# A helical minibinder on a cupin domain, one change at a time

The most distinctive residue of this site is an arginine. It sits on a strand and is the only arginine or lysine the binder meets, in a patch that also offers greasy side chains from a neighboring helix, an aspartate on a loop and several glycines. A binder here has to satisfy both a charge and a greasy surface.

The target is a cupin domain-containing protein from Seongchinamella unica; cupins are a large family built around a small beta-barrel. Structures and outcomes alike are computed here, not measured in binding experiments.

Target sequence: MCIRGLKSVVLLVWMTQAVVTTALADGEVVPEHEKVITSQLGINGPTDTHGIAASEILGSVGLGDDFPSLQGRSLRARRVTISPGGVVGVHQHDARPGVLYMLEGELVEVRSDIEGAISRKKGDTSFEKGGVIHWWRNDSKKVATALVVDIVPDNLK

Starting design, an 83-residue minibinder: NEKLEEYFELEDEYFVLRTIVNYYKEHPATKEQLEKAVSQFEDAKDKVEEYEEEYGSDDPDLQRMIERLLEMIDYDIEELKKR

The predicted pose of the binder on its target:
Amino acid sequence: MCIRGLKSVVLLVWMTQAVVTTALADGEVVPEHEKVITSQLGINGPTDTHGIAASEILGSVGLGDDFPSLQGRSLRARRVTISPGGVVGVHQHDARPGVLYMLEGELVEVRSDIEGAISRKKGDTSFEKGGVIHWWRNDSKKVATALVVDIVPDNLK
Amino acid sequence: NEKLEEYFELEDEYFVLRTIVNYYKEHPATKEQLEKAVSQFEDAKDKVEEYEEEYGSDDPDLQRMIERLLEMIDYDIEELKKR
């Protein structure tokens, strides 16, 4: 009698965890509230992000206790994995300056300050600075993985 | 603290707007684009000034933060108008 009830509860827990993880990975890459301002500037590219297999926070350091002028901001490290055919839509980094370092695979970056598409491979970097509007695609048949280190808002509630 | 959360939302809105000033440092802009940008920064300034009227006198540290943010916005407006 008791064994049948336990199996049902375990199944529900598994399904809810899977859905939450997927939605967070896609939403964490390009904040929605930036898109109106980004879209008013002149780079042509996709507006939507898709094919983000993972966006894993590796750690962060709050900056405000040691640097009062940086109250409300953290230094954050993420590992971002983009599936074959994945796209990071047009976005900016004025509120989130940082650096991307390629760990594995290959990405194409299109950015407003450099003419033409740029191939980024293992060991390559892209500095994500103010005034640059860019987007990314994985044209390869393999996952691409990058370390992203940036200064970001602590938390918006 | 709800007051600080609101402050950081205004600050983040401004930093997102800064991409306009930083982008136009490297790219041509029409008079209409520059006028729109100035209006957007003036709207952001208005929001910070409304916040200042509500909360600025409550906390000297918060008042100093507000004044710094207003100075940054004013500087960017001047840079846009020089174009």

The arginine is target Arg73. In the starting model, the binder's first helix does most of the work. Asp12 forms a salt bridge with Arg73 and a hydrogen bond to target His33, while Phe15 packs on Arg73 and Ala95. Val16, Leu17 and Ile20 meet target Ile37, and Tyr23 reaches Leu41, Ser112 and Ile133. Thr19 and Asn22 hydrogen-bond to target Asp94. This starting design is the first "best design so far".

## Phenylalanine 15 to asparagine, tyrosine 24 to isoleucine

This double variant is flagged as probably looser than the best design so far, which stays in place. Binder Phe15 packs on target Arg73 and Ala95; Asn15 keeps only Ala95. Tyr24 packs on target Leu41, and Ile24 holds no steady contact. The salt bridge from Asp12 to Arg73 also goes. Lost aromatic surface may explain the drop, but the two changes can't be separated.

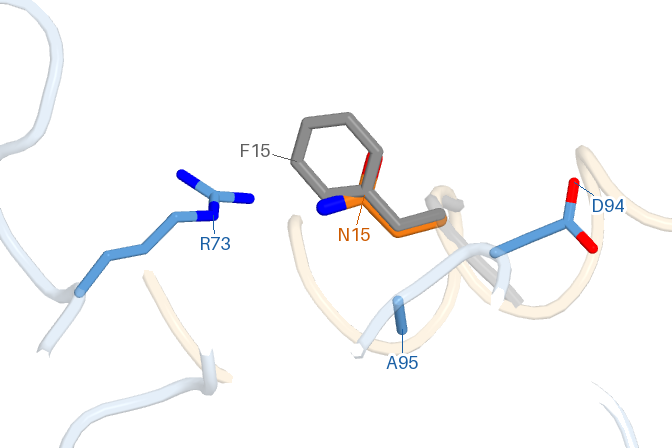
Phenylalanine 15 to asparagine, near target Arg73, Asp94 and Ala95; the old side chain is gray, the new one orange and the target's residues blue. Each close-up shows one of several predicted models, with close polar atoms joined by dashes; the description keeps to bonds found in a majority of the models.

## Arginine 68 to lysine

As far as binding the target goes, this change is predicted to be neutral, and it is not carried forward. Arg68, on the third helix, makes only a marginal contact with target Ser69, and Lys68 makes no steady one. The positive charge is kept and there was little contact to lose, which probably accounts for the result.

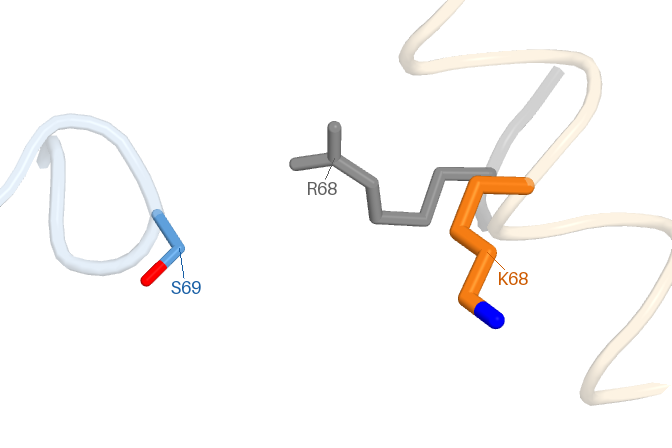
Arginine 68 to lysine, near target Ser69.

## Aspartate 12 to lysine, phenylalanine 15 to tyrosine

This variant is predicted to bind far more weakly than the best design so far, which remains the starting design. Asp12 had paired with target Arg73 and hydrogen-bonded to His33, beside Phe15 on Arg73 and Ala95. With both changes, the model no longer places the binder reliably, so there are no new contacts to read. Lysine would put a second positive charge near Arg73, a likely source of repulsion, though the tyrosine may contribute.

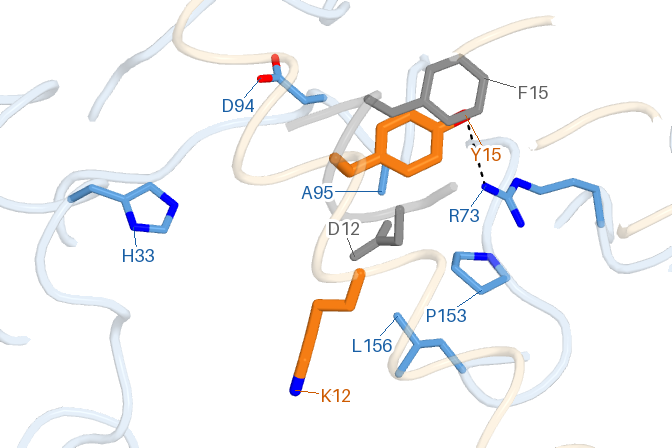
Phenylalanine 15 to tyrosine and aspartate 12 to lysine, near target His33, Arg73, Asp94, Ala95, Pro153 and Leu156.

## Lysine 36 to alanine

Benchmarked against the best design so far, this variant ranks lower for predicted binding and is set aside. Lys36, on the binder's second helix, packs on target Gln40; Ala36 has no steady target contact. Alanine is probably just too short to reach.

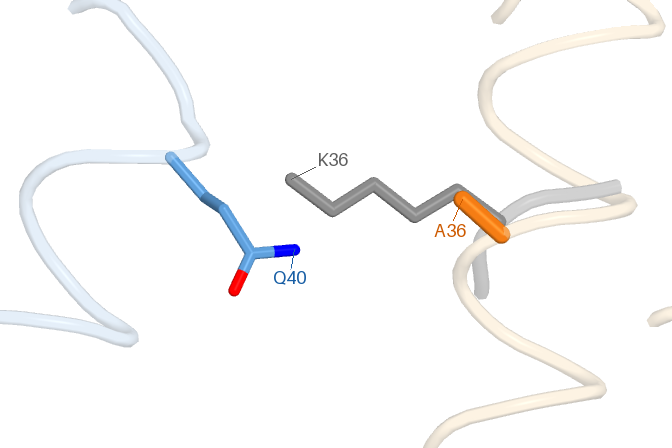
Lysine 36 to alanine, near target Gln40.

## Threonine 19 to aspartate

This single change is flagged as probably much looser than the best design so far, which is unchanged. Thr19 packs on target Gln92 and Asp94 and hydrogen-bonds to Asp94. With Asp19, the predicted pose can't be trusted. Two negative charges brought together, binder Asp19 and target Asp94, would be expected to repel.

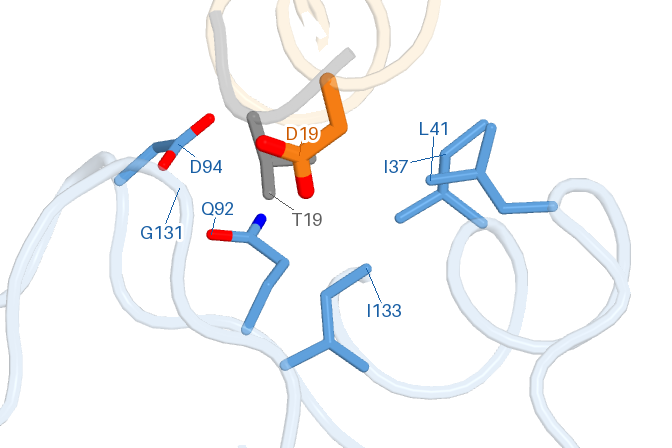
Threonine 19 to aspartate, near target Ile37, Leu41, Gln92, Asp94, Gly131 and Ile133.

## Valine 16 to arginine, tyrosine 23 to histidine

As far as binding the target goes, this pair is predicted to be strongly detrimental, and the starting design stays the best. Val16 had packed on target Glu34 and Ile37, and Tyr23 on Leu41, Ser112 and Ile133. No dependable pose survives. Both replacements are more polar than a largely greasy surface seems to suit, but the pair doesn't show which does the harm.

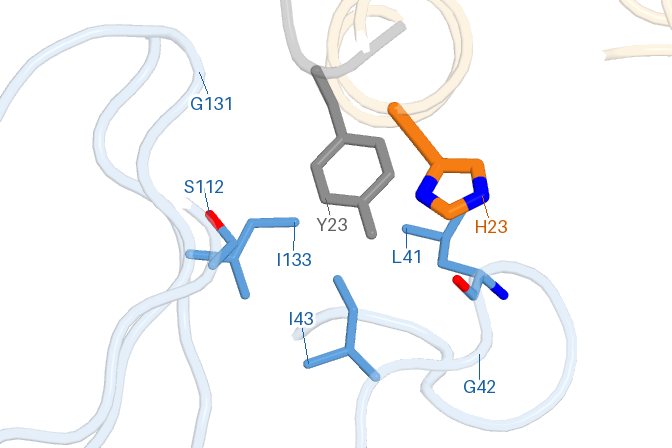
Tyrosine 23 to histidine, near target Leu41, Gly42, Ile43, Ser112, Gly131 and Ile133.

## Glutamate 5 to valine, tyrosine 23 to glycine

This variant is predicted to bind far more weakly than the best design so far, and is not kept. Glu5 has no steady target contact to lose, whereas Tyr23 packs on target Leu41, Ser112 and Ile133. Glycine removes that whole side chain, a plausible cause, although valine 5 was not tested alone. The model gives no reliable placement for the variant.

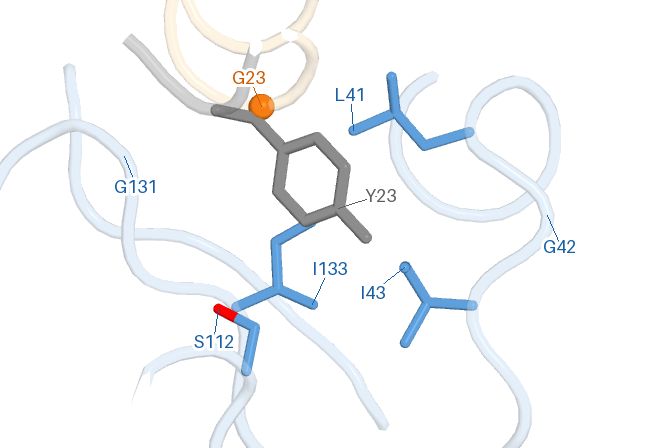
Tyrosine 23 to glycine, near target Leu41, Gly42, Ile43, Ser112, Gly131 and Ile133.

## Phenylalanine 15 to valine, arginine 68 to serine

Benchmarked against the best design so far, this variant ranks lower for predicted binding, so nothing moves forward. Val15 still packs on target Ala95 but loses Arg73, and the Asp12 salt bridge with Arg73 disappears too. Ser68 gives up only a marginal contact with target Ser69. The smaller side chain at 15 is the likelier problem, though the pairing leaves some doubt.

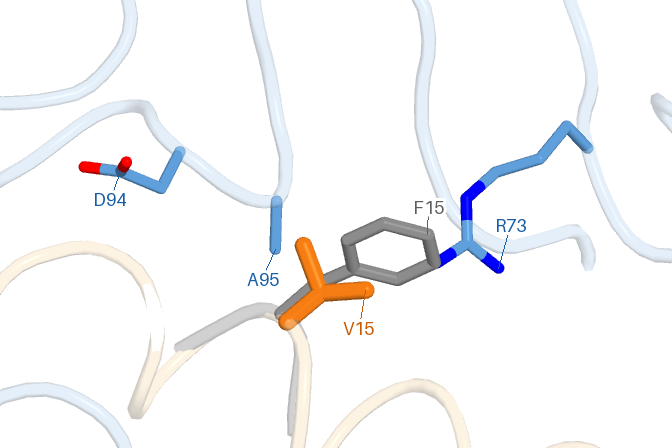
Phenylalanine 15 to valine, near target Arg73, Asp94 and Ala95.

## Valine 16 to threonine

This change is flagged as probably looser than the best design so far, which still stands. Thr16 keeps the packing on target Glu34 and Ile37 and even adds packing and a hydrogen bond to His33. Elsewhere, Phe8 moves from target Gln71 to Pro153, Asp154 and Asn155, Asp12 loses its salt bridge with Arg73, and Thr19 stops packing on Asp94. Threonine is close to valine in size but more polar, which may be what costs it here.

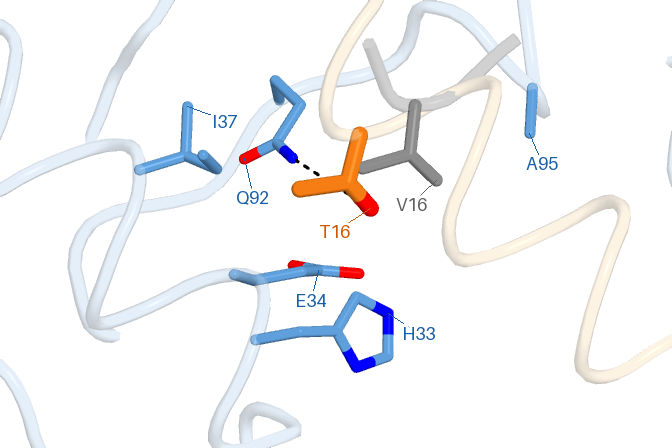
Valine 16 to threonine, near target His33, Glu34, Ile37, Gln92 and Ala95.

## Alanine 29 to serine

As far as binding the target goes, this change is predicted to be neutral, and the starting design is retained. Residue 29 lies in a binder loop and has no steady target contact as alanine or as serine. A small change away from the interface would be expected to matter little.

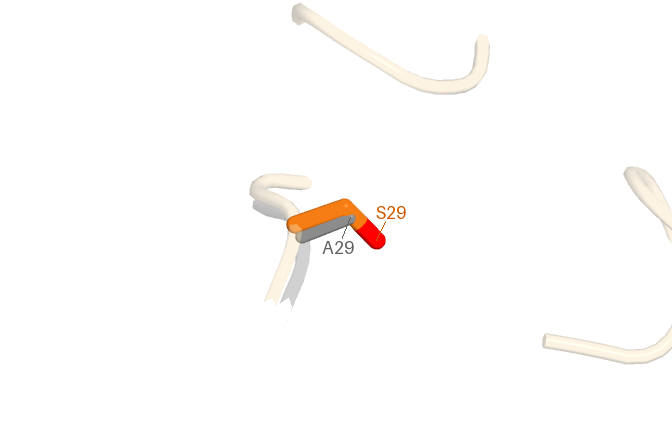
Alanine 29 to serine, with no target residue close enough to be drawn.

## Valine 16 to glutamine, tyrosine 24 to tryptophan

This variant is predicted to bind far more weakly than the best design so far, which does not change. Val16 had packed on target Glu34 and Ile37, and Tyr24 on Leu41; the modelled pose is now too uncertain to interpret. Glutamine's polarity suits Ile37 poorly, a reasonable suspicion, but the bulkier tryptophan could also be at fault.

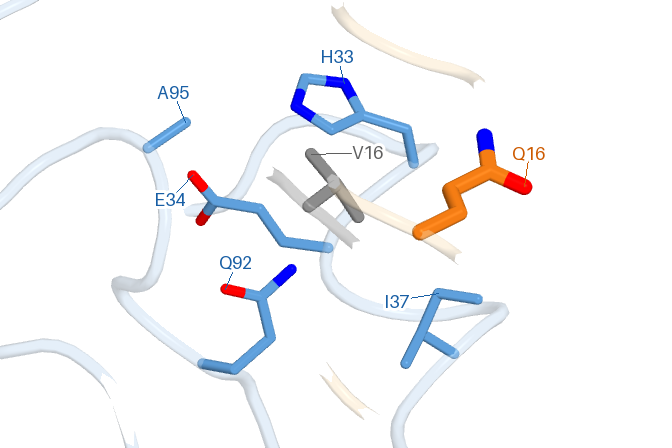
Valine 16 to glutamine, near target His33, Glu34, Ile37, Gln92 and Ala95.

## Glutamate 5 to methionine, isoleucine 20 to leucine

Benchmarked against the best design so far, this variant ranks higher for predicted binding and becomes the new best. Ile20 packed on target Ile37 alone; Leu20 packs on Ile37, Gln40 and Leu41. Tyr23 also picks up target Ile43. Residue 5 has no steady target contact before or after. The wider greasy contact at 20 offers a likely reason, but methionine's share is unknown.

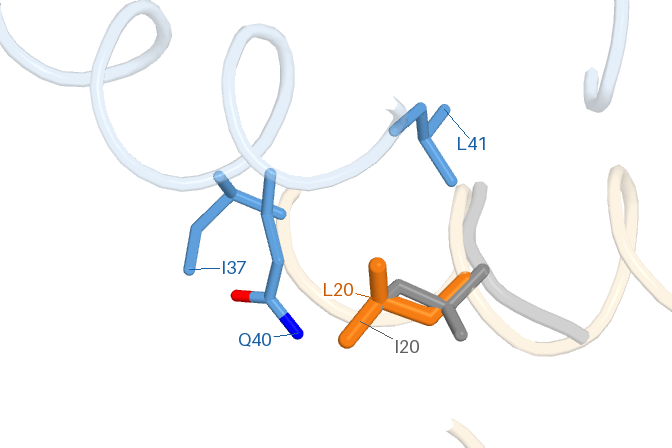
Isoleucine 20 to leucine, near target Ile37, Gln40 and Leu41.

## Phenylalanine 8 to tyrosine, tyrosine 23 to alanine

Built on Met5 and Leu20, this variant is flagged as probably much looser than the best design so far, and is dropped. Tyr8 packs on target Gln71 and Gly72 just as Phe8 did. Ala23 keeps target Leu41 but loses Ile43 and Ile133. The backbone hydrogen bond from Val16 to target Gln92 and the packing of Asn22 on Gly130 go as well. The contacts point to the lost bulk at 23, without proving it.

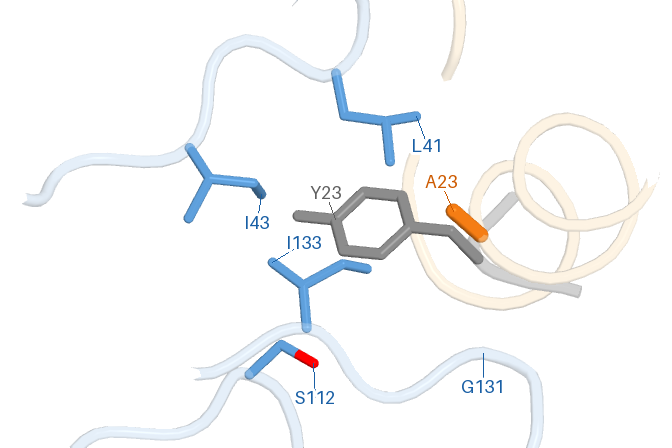
Tyrosine 23 to alanine, near target Leu41, Ile43, Ser112, Gly131 and Ile133.

## Phenylalanine 15 to leucine, tyrosine 23 to tryptophan

As far as binding the target goes, this pair is predicted to be detrimental, leaving the Met5 and Leu20 design in the lead. Trp23 keeps target Leu41, Ile43 and Ile133 and adds Ser112. Glu11 gains a salt bridge with Arg73, and Asn22 packs on Gly131. Against those gains, Leu15 loses Phe15's packing on Arg73. That missing aromatic contact may outweigh the rest, though tryptophan's own effect is hidden.

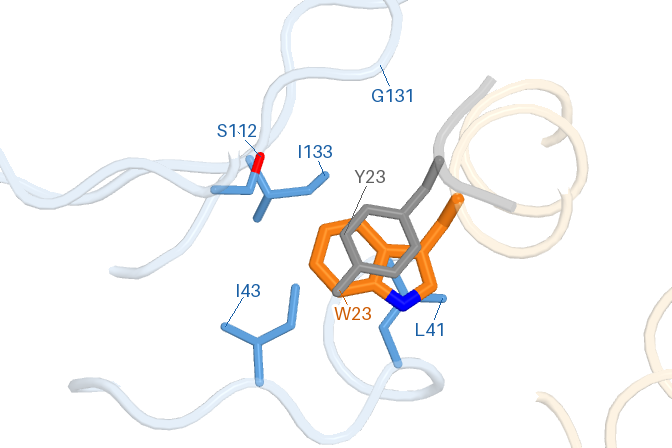
Tyrosine 23 to tryptophan, near target Leu41, Ile43, Ser112, Gly131 and Ile133.

## Phenylalanine 15 to threonine, lysine 36 to asparagine

This variant is predicted to bind far more weakly than the best design so far, which is kept. Thr15 packs on target Ala95 but not Arg73. Asn36 trades lysine's packing on target Gln40 for a hydrogen bond to it, Glu11 gains a salt bridge with Arg73, and Leu20 loses Gln40. Both new side chains are smaller, so lost packing is a fair guess; how the blame divides is unclear.

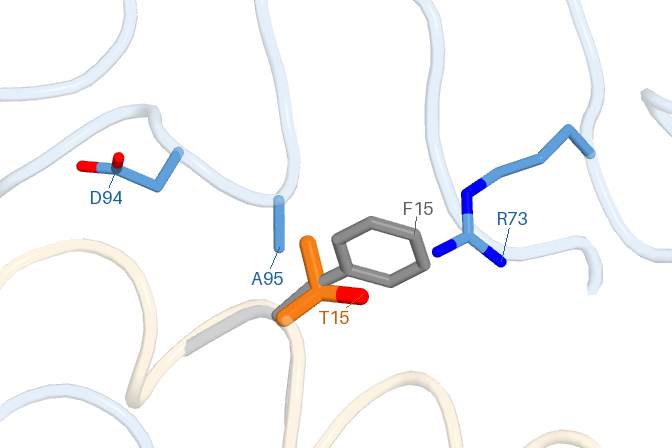
Phenylalanine 15 to threonine, near target Arg73, Asp94 and Ala95.

## Leucine 20 to phenylalanine

Benchmarked against the best design so far, this variant ranks higher for predicted binding and replaces it. Phe20 packs on the same target residues as Leu20, namely Ile37, Gln40 and Leu41, and Tyr23 now also touches Gly131. As the only change, phenylalanine earns the credit; its larger aromatic surface probably suits this greasy patch better.

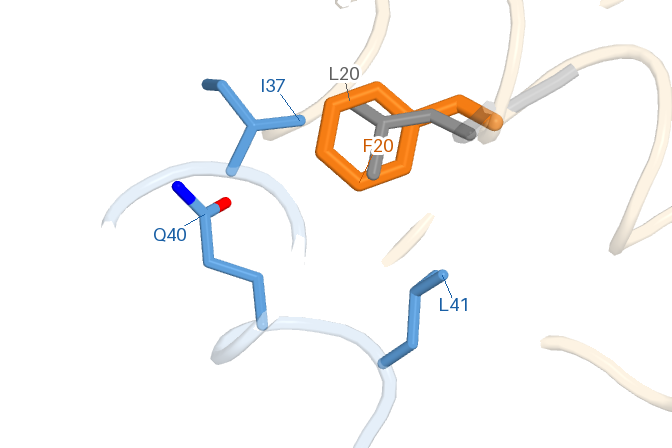
Leucine 20 to phenylalanine, near target Ile37, Gln40 and Leu41.

## Phenylalanine 8 to asparagine, threonine 19 to asparagine

This variant is flagged as probably much looser than the best design so far, which keeps its place. Phe8 had packed on target Gln71 and Gly72, and Thr19 on Gln92 and Asp94, with hydrogen bonds to Asp94 from both side chain and backbone. The model can no longer settle on a pose. Asn19 carries no charge, so repulsion from Asp94 isn't the explanation; losing Phe8's aromatic surface may be part of it.

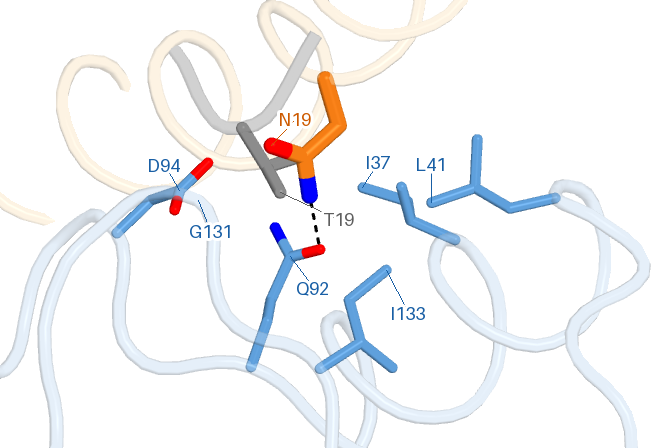
Threonine 19 to asparagine, near target Ile37, Leu41, Gln92, Asp94, Gly131 and Ile133.

## The design that emerges

The overall best is the starting design with methionine at 5 and phenylalanine at 20, predicted to bind far better than the start.

Final design: NEKLMEYFELEDEYFVLRTFVNYYKEHPATKEQLEKAVSQFEDAKDKVEEYEEEYGSDDPDLQRMIERLLEMIDYDIEELKKR

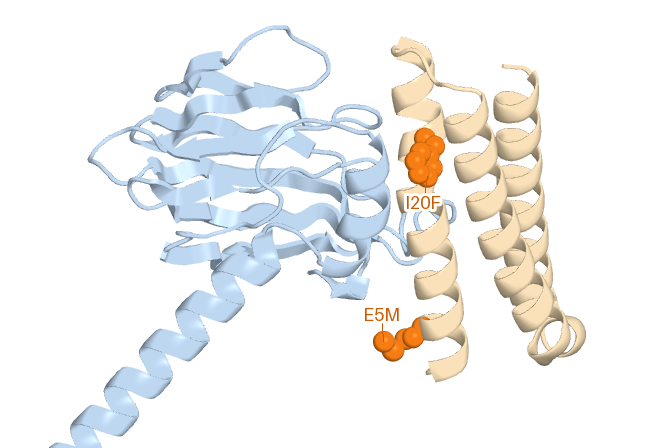
The whole final complex, with the target pale blue, the binder pale orange and the side chains that differ from the start shown as orange spheres.

## What this target wants from a binder

The predictions favor a greasy, well-filled contact with the target helix around Ile37 and Leu41. Position 20 gives the clearest lesson: phenylalanine beats leucine on its own, and leucine beat isoleucine in company with methionine 5. At 16, valine is favored. Threonine alone weakens the prediction, and arginine and glutamine fail badly in pairs, so polar side chains look unwise there.

Near Asp94, threonine 19 is worth keeping. Aspartate alone is strongly disfavored, while asparagine was tried only alongside a change at 8. Lysine 36 should stay long enough to pack on target Gln40, since alanine does worse.

Other lessons carry more doubt, because the changes came in pairs. Phenylalanine 15 looks valuable against Arg73 and Ala95: every variant that replaced it ranked lower. The same holds for tyrosine 23, which seems to need a large side chain over Leu41, Ile43 and Ile133. Phenylalanine 8 and tyrosine 24 are also best left alone for now. Aspartate 12 suits His33 and Arg73 better than a positive charge is likely to, though the final model shows its hydrogen bond to His33 and no salt bridge with Arg73.

Gentle changes at 29 and 68, away from the main contacts, make little predicted difference. Effort is better spent on the first helix, keeping its greasy face greasy and its charges opposite to the target's.